# Editing a minibinder against a TonB family protein

The target was a TonB family protein from Pseudomonadaceae, possibly a single domain of it: MAPSGYADTVKNKVIAQIKRPEGAVYKPPPGYKGDPNDFKRQCYIPYEITVDAQGRMLSYEIDRCGDELLDAAAERAIRQAGPFPAPPAGGAAQYTIYGTAIFIK

The starting minibinder was: SNALGFPFDFGKISSRLDFLRMLKEFLKEHMPPDSSDELIDFVAKRIMYILEEGGKRLSEEQAEELENILRKYEVDPEDLKRFLQEVAAQQ

In silico complex, binder last:
Amino acid sequence: MAPSGYADTVKNKVIAQIKRPEGAVYKPPPGYKGDPNDFKRQCYIPYEITVDAQGRMLSYEIDRCGDELLDAAAERAIRQAGPFPAPPAGGAAQYTIYGTAIFIK
Amino acid sequence: SNALGFPFDFGKISSRLDFLRMLKEFLKEHMPPDSSDELIDFVAKRIMYILEEGGKRLSEEQAEELENILRKYEVDPEDLKRFLQEVAAQQ
Repeated sequence: MAPSGYADTVKNKVIAQIKRPEGAVYKPPPGYKGDPNDFKRQCYIPYEITVDAQGRMLSYEIDRCGDELLDAAAERAIRQAGPFPAPPAGGAAQYTIYGTAIFIK
Repeated sequence: SNALGFPFDFGKISSRLDFLRMLKEFLKEHMPPDSSDELIDFVAKRIMYILEEGGKRLSEEQAEELENILRKYEVDPEDLKRFLQEVAAQQ
């Protein structure tokens, strides 16, 4: 687990790259039992980013929500979030940062 | 109008993606069999964020919200409690 200040830095760099793709259609999932007019969230895309001691991204993984355009936008935001600063010296050889890409209407 | 107890410290989860995967498997087994993968994903993420928002334990309002979601999608709250206890034991 990365130090919280460093994790926030990485997550903020991902947030800075998130934008809703044109043409993405906001829909409740099949079987949604709430008021369709009150559907406030279309998909959450949790992710993990692994960085080395120099701040280089070694890998990432996402939990896709199933909307092709929104999922691709999350992956692009992660890939474009670099370069990351080096994590604090004297720590682990690598760190995993957890975050969530959220697309709200 | 007392909330069910969901004694679960979300802060002790080592991987949110592993937890989410296990929660989706649980929901697949306990929601109606014709529930879509998209719905299971939505419900799992809603549950996870309520638990994350609660931290060490849910407030009465958070527990009621969680119970309402479970009832709405036909999941027995006692089954979720058992699942959470099993996950906590693995940490």

All structures and outcomes here were computed rather than measured, so real binding may differ.

Candidate 1. The edit K72->R, in the binder's third helix, left predicted affinity about the same. Lysine had rested against the target's K33, and arginine kept that contact while adding a backbone hydrogen bond to it. The two long, positive side chains seemed interchangeable here, and the starting design remained the current lead.

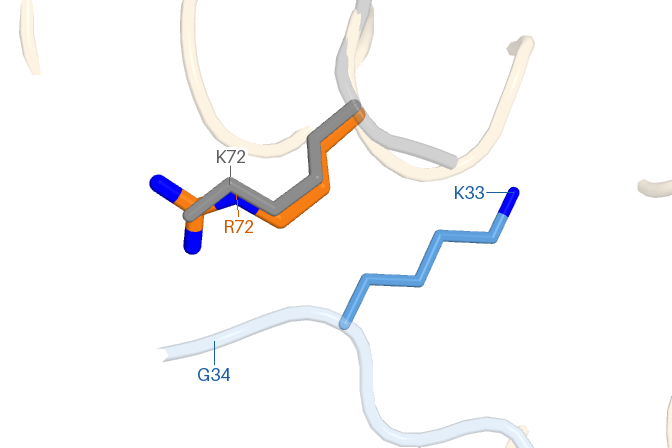
K72->R is shown near target K33 and G34, with the old side chain gray, the new one orange and target residues blue. The close-ups each come from a single predicted structure, whose polar contacts are dashed; the text goes by what most predictions agree on, which may be fewer bonds.

Candidate 2. Together, S15->R in a loop and Y49->R in the second helix were predicted to destabilize the complex. S15 had hydrogen-bonded to target E48, and Y49 had lain against target Y44. The variant could not be placed reliably, so its contacts were unknown. Arginine may have been a poor substitute for the small hydroxyl side chain, the aromatic ring, or both.

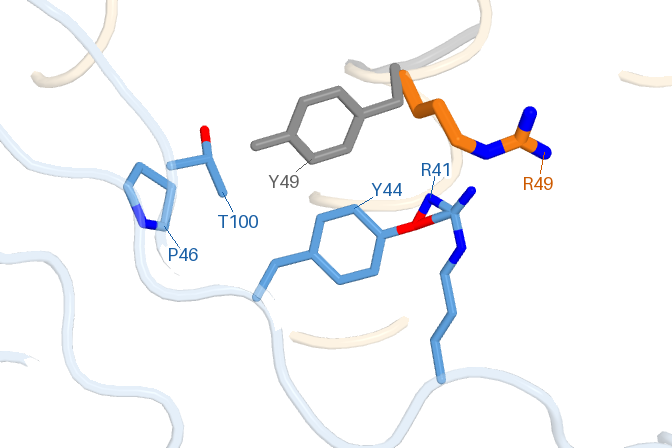
Y49->R is shown with target R41, Y44, P46 and T100, the variant overlaid on the earlier design's pose.

Candidate 3. With R16->K, in the first helix, predicted binding was much stronger. Lysine kept arginine's contact with target Y98 and added a backbone hydrogen bond to target E48. The binder's F10 and M48 also met Y98, and its R21 formed a salt bridge with target E61, although its S14 lost a backbone hydrogen bond to Y98. The slimmer side chain may have let this region settle against the target's strands. This design became the current lead.

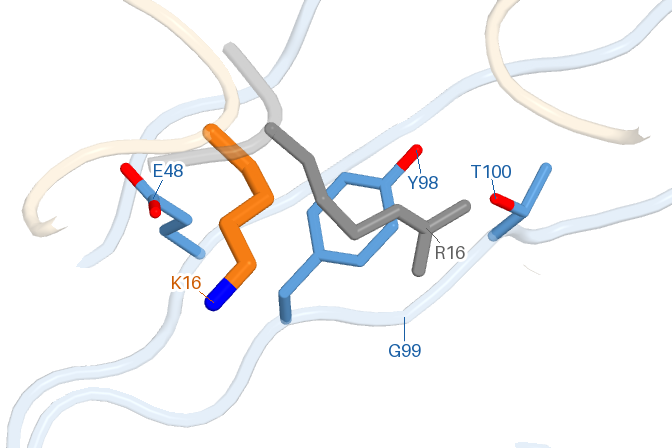
R16->K is shown with target E48, Y98, G99 and T100.

Candidate 4. A88->L, in the fourth helix, was predicted to be harmless but no real help. Neither alanine nor leucine made lasting contact with the target, so the added hydrophobic surface presumably had nothing there to cover. The edit was not kept.

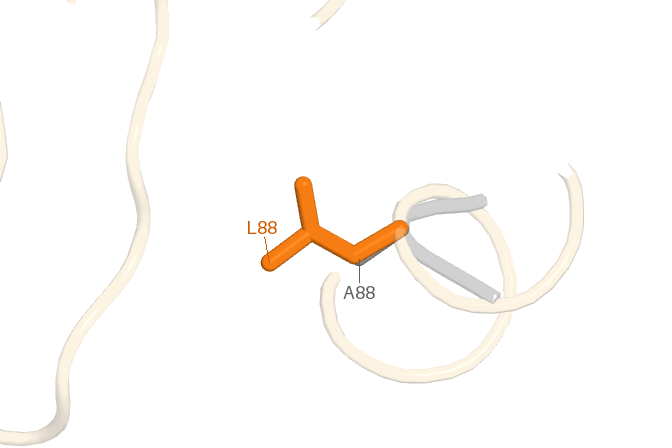
A88->L is shown, with no target residue close enough to draw.

Candidate 5. R21->L, in the first helix, was expected to reduce affinity greatly. Arginine had formed a salt bridge with target E61, whereas uncharged leucine found no stable partner. Binder M48 gained contact with target P46, but binder S36 and E74 lost their links to target P30 and K33, respectively. The missing charge pair was the likeliest cause.

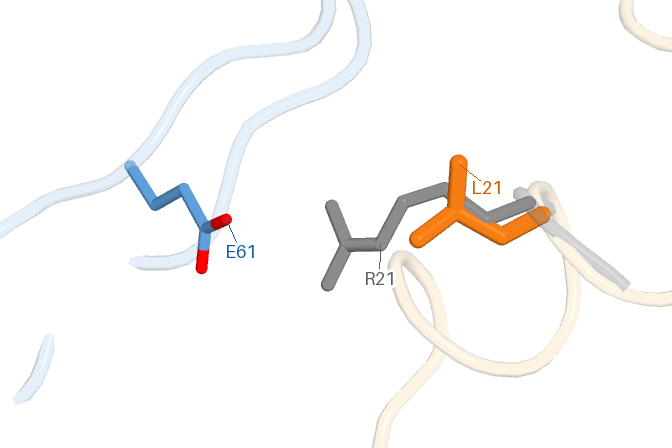
R21->L is shown beside target E61.

Candidate 6. Predicted affinity was far lower after D18->A in the first helix and K45->R in the second. Position 18 had no persistent target contact in either form. Arginine preserved lysine's salt bridge to target D63 and its hydrogen bonds to the target backbone at Y44, D63 and R64, while exchanging contact with P46 for C65. Binder M48 shifted from target Y98 to P46. These modest changes did not explain the drop, and this candidate alone could not assign it to either edit.

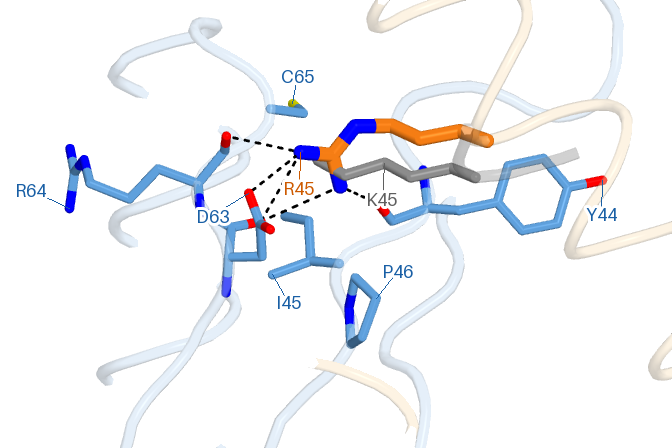
K45->R is shown among target Y44, I45, P46, D63, R64 and C65.

Candidate 7. L20->M, in the first helix, was predicted to be very harmful. Leucine had sat against target P46 and D63, which methionine only grazed. Both side chains are hydrophobic, so leucine's branched shape probably filled this spot better than a flexible, unbranched chain.

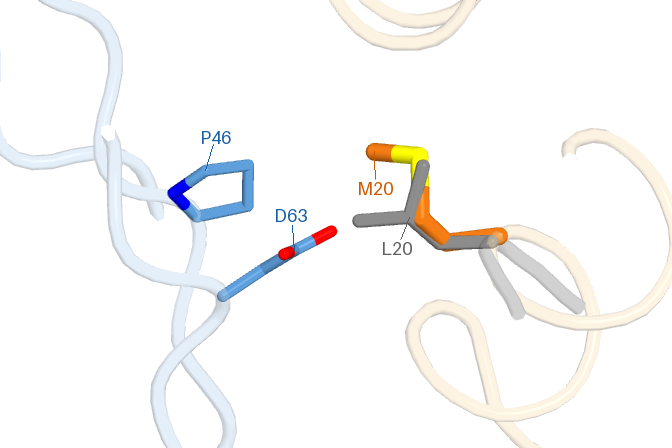
L20->M is shown with target P46 and D63.

Candidate 8. The loop edit G11->N made little difference to predicted binding. Glycine and asparagine alike only brushed target M1, suggesting a position at the fringe of the interface with room for a small polar group. The current lead was unchanged.

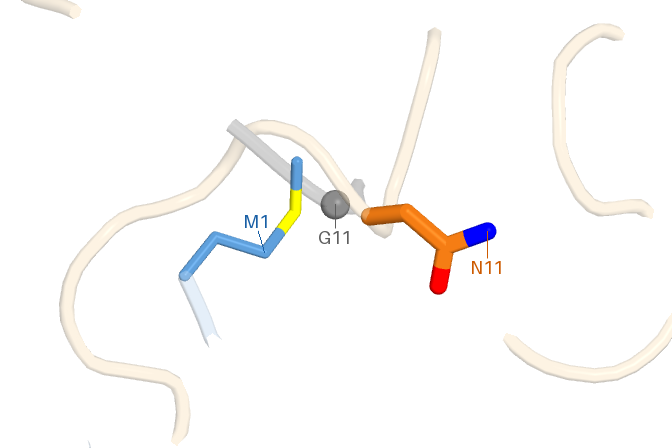
G11->N is shown near target M1.

Candidate 9. K16->H, in the first helix, was predicted to destabilize the complex severely. Histidine retained the backbone hydrogen bond to target E48 and the contact with target Y98. Elsewhere, binder L17 and E52 gained hydrogen bonds to E48 and Y98, while binder F10, L17 and L20 lost contact with target Y98, Y47 and P46, respectively. A short, rigid and mostly neutral ring may have disturbed the surrounding packing that lysine allowed.

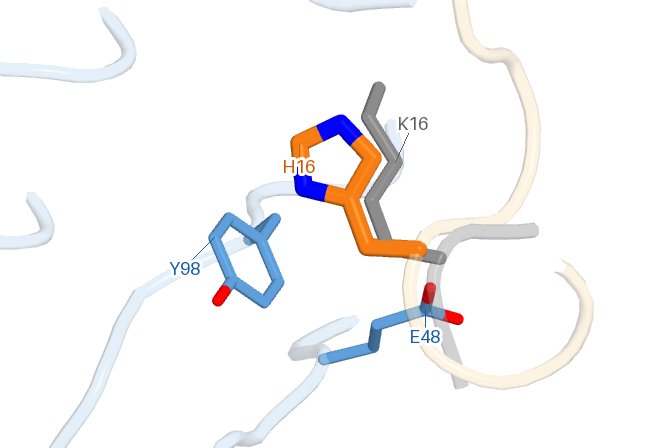
K16->H is shown with target E48 and Y98.

Candidate 10. Pairing L17->M in the first helix with E38->R in the second made predicted binding much weaker. L17 had nestled among target P46, Y47, E48, E61 and I62, while E38 had touched target P29. No dependable arrangement emerged for the variant. Reshaping a well-enclosed leucine and reversing a charge were both plausible causes.

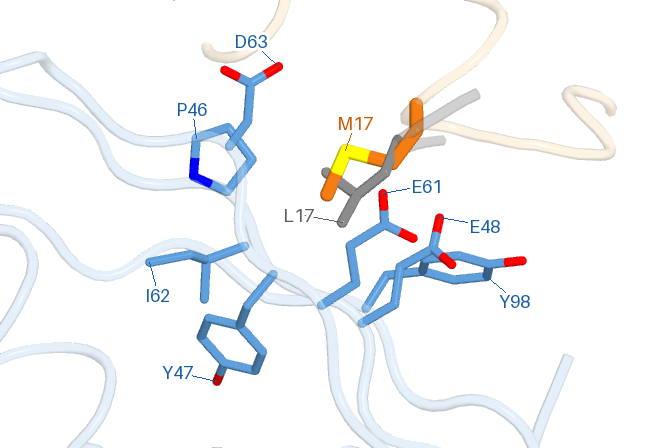
L17->M is shown with target P46, Y47, E48, E61, I62, D63 and Y98.

Candidate 11. F10->Y, in a loop, was expected to reduce affinity sharply. Phenylalanine had leaned on target Y98, but tyrosine scarcely reached it, and binder E52 lost contact with Y98 too. The added hydroxyl, which needs space and a polar partner, may have displaced the ring.

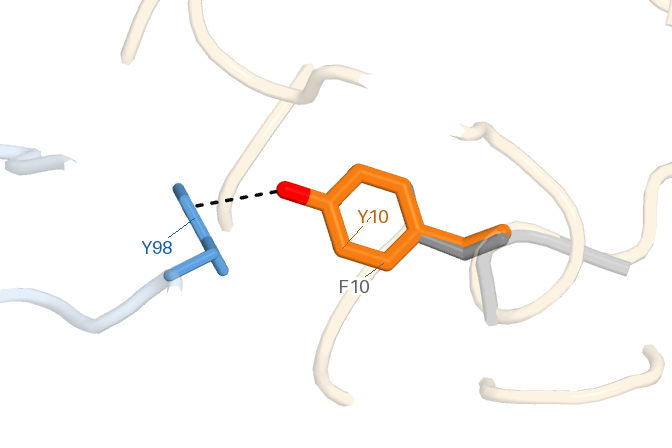
F10->Y is shown with target Y98, the old binder overlaid on the new pose.

Candidate 12. With K16->R in the first helix and L39->V in the second, predicted affinity was much lower. K16 had engaged target E48 and Y98, and L39 had covered target P29 and G31. The variant's placement was too uncertain to read new contacts. Undoing the edit from candidate 3 probably contributed, and the shorter valine may also have fallen short of the target loop.

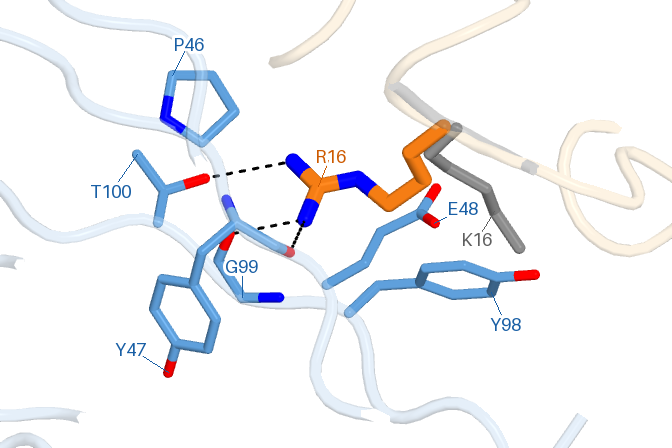
K16->R is shown with target P46, Y47, E48, Y98, G99 and T100.

Candidate 13. The neighbouring first-helix edits L20->A and R21->K were predicted to be highly harmful. Alanine lost leucine's contact with target P46 and hardly met D63. Lysine, though still positive, did not maintain arginine's salt bridge to target E61, and binder K45 lost its hydrogen bond to the backbone of target Y44. Both new side chains were shorter, so lost reach at either position could have mattered.

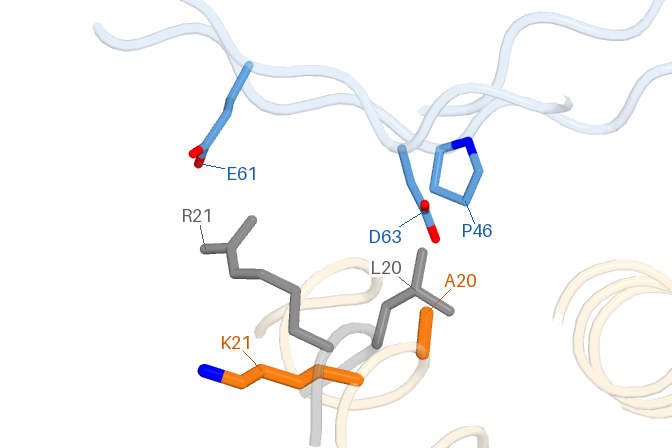
L20->A and R21->K are shown with target P46, E61 and D63.

Candidate 14. Combining G11->N in a loop with K45->R in the second helix was predicted to stabilize the complex. Asparagine gave up glycine's faint touch on target M1. Arginine kept lysine's hydrogen bonds to the target backbone and its salt bridge to D63, and now lay against target C43, Y44 and C65. Binder M48 and Y49 gained contact with target Y44 and I104, respectively. Binder K16 left target E48 and Y98 to hydrogen-bond with T100, and binder F10 also left Y98. Since G11->N alone had been neutral, arginine's broad, flat tip probably supplied the gain, at least alongside N11, which cast suspicion on D18->A in candidate 6. Both edits joined R16->K in the current lead.

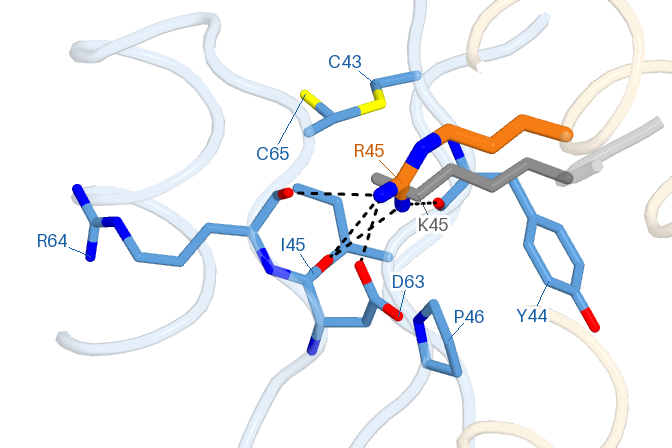
K45->R is shown among target C43, Y44, I45, P46, D63, R64 and C65.

Candidate 15. After Y49->F, in the second helix, predicted binding was far weaker. Tyrosine had contacted target Y44, I102 and I104, whereas phenylalanine left I104 and met R41 and Q42. Binder L17 gained target I62, but binder S36 and R45 lost their links to target P30 and C43. The hydroxyl may have helped position the ring, although no hydrogen bond from it to the target was evident.

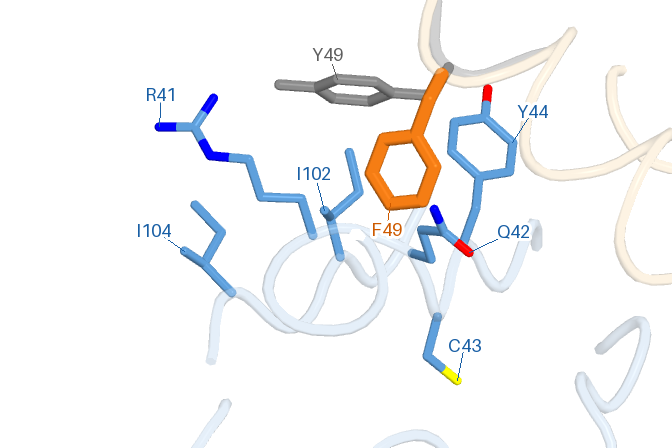
Y49->F is shown with target R41, Q42, C43, Y44, I102 and I104.

Candidate 16. E38->R in the second helix, with K56->E in a loop, was expected to reduce affinity substantially. Glutamate at 38 had only skimmed target P29 and P30, while arginine pressed on P29 and hydrogen-bonded to the backbone of target K27. Position 56 held no lasting contact either way. Binder S36, R45 and K72 lost interactions with target P30, C43 and K33, respectively, so the new bond may have come at the expense of the wider fit.

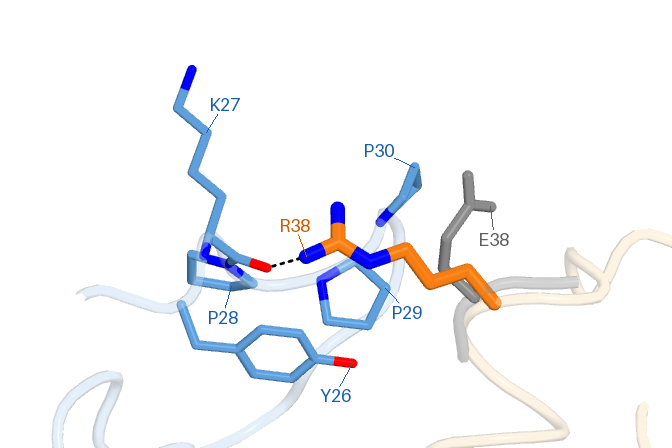
E38->R is shown with target Y26, K27, P28, P29 and P30.

Candidate 17. E38->R and R46->I, both in the second helix, were predicted to destabilize the complex greatly. E38 had lain at the edge of target P29 and P30, and R46 had donated a hydrogen bond to target Q42, which an isoleucine side chain cannot do. The variant had no trustworthy modelled position, and the effects of the two edits could not be separated.

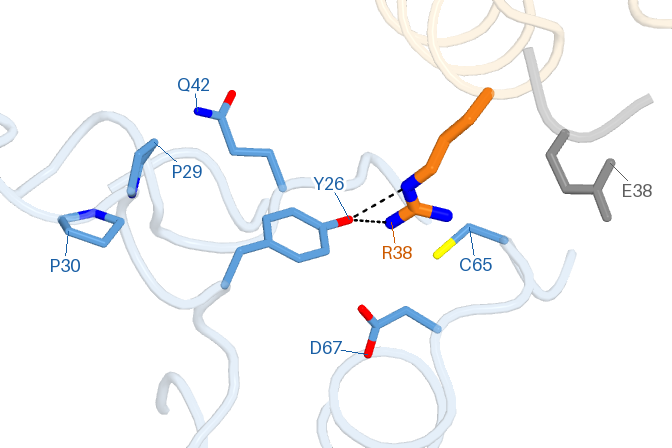
E38->R is shown with target Y26, P29, P30, Q42, C65 and D67.

Candidate 18. On its own, the loop edit K56->E left predicted affinity essentially unchanged. Neither residue engaged the target consistently, and the edit was not carried forward. This pointed to E38->R as the likely source of harm in candidate 16, and a possible contributor in candidates 10 and 17.

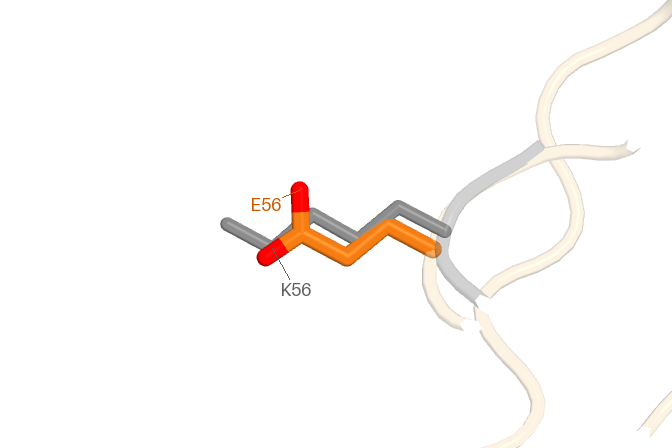
K56->E is shown, with no target residue near enough to draw.

Candidate 19. R45->I, in the second helix, was predicted to be severely harmful. Arginine had lain along target C43, Y44 and C65, hydrogen-bonded to the backbone of Y44, D63 and R64, and paired with the charge of D63. The variant could not be positioned with confidence, plausibly because a short, nonpolar side chain could supply none of those polar links.

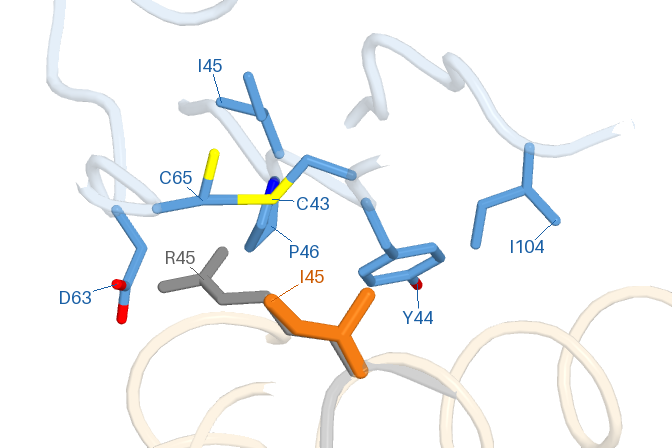
R45->I is shown with target C43, Y44, I45, P46, D63, C65 and I104, the variant overlaid on the earlier design's pose.

The best design overall was candidate 14, which carried G11->N, R16->K and K45->R and had a confidently modelled interface and much higher predicted affinity than the start: SNALGFPFDFNKISSKLDFLRMLKEFLKEHMPPDSSDELIDFVARRIMYILEEGGKRLSEEQAEELENILRKYEVDPEDLKRFLQEVAAQQ

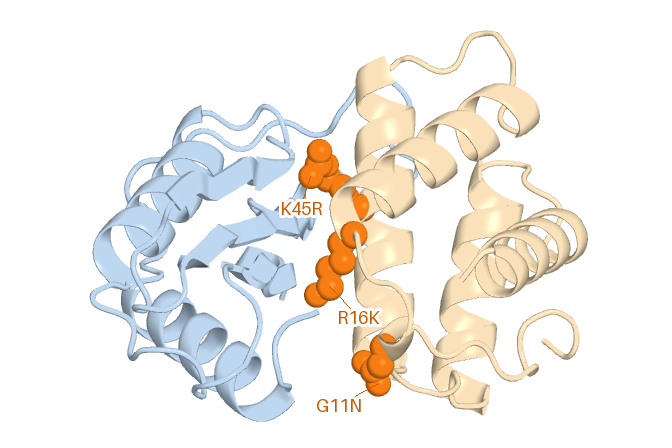
The whole final complex is shown with the target pale blue, the binder pale orange and side chains differing from the start as orange spheres.

Against this target, the predictions favored a long, positive hydrogen-bond donor at binder position 45, preferably arginine, to meet target D63 and the nearby backbone. They favored tyrosine at 49, against target Y44, I102 and I104. In the first helix, they preferred lysine at 16 to arginine or histidine, and leucine at 20 against target P46 and D63. Arginine at 21 was favored too, although its salt bridge to target E61 was not among the final contacts.

Binder S15, L17, L39 and R46 also contacted the target, but were changed only in pairs, so their individual needs remained uncertain. Binder K24, F42, E52 and Y73 were never edited. In the final model, K24 paired with target D63, F42 sat among target P29, Y32, F39 and Q42, E52 hydrogen-bonded to target Y44 and T100, and Y73 lay against target K33.

The predictions argued against hydrophobic replacements at binder positions 21 and 45, probably against arginine at 38, and more tentatively against alanine at 18. Even the conservative edits F10->Y, L20->M and Y49->F carried large predicted costs, whereas single edits at 11, 56, 72 and 88 mattered little. Overall, the predictions favored preserving the shapes of the packed leucines and aromatic rings while tuning the choice of lysine or arginine at 16 and 45.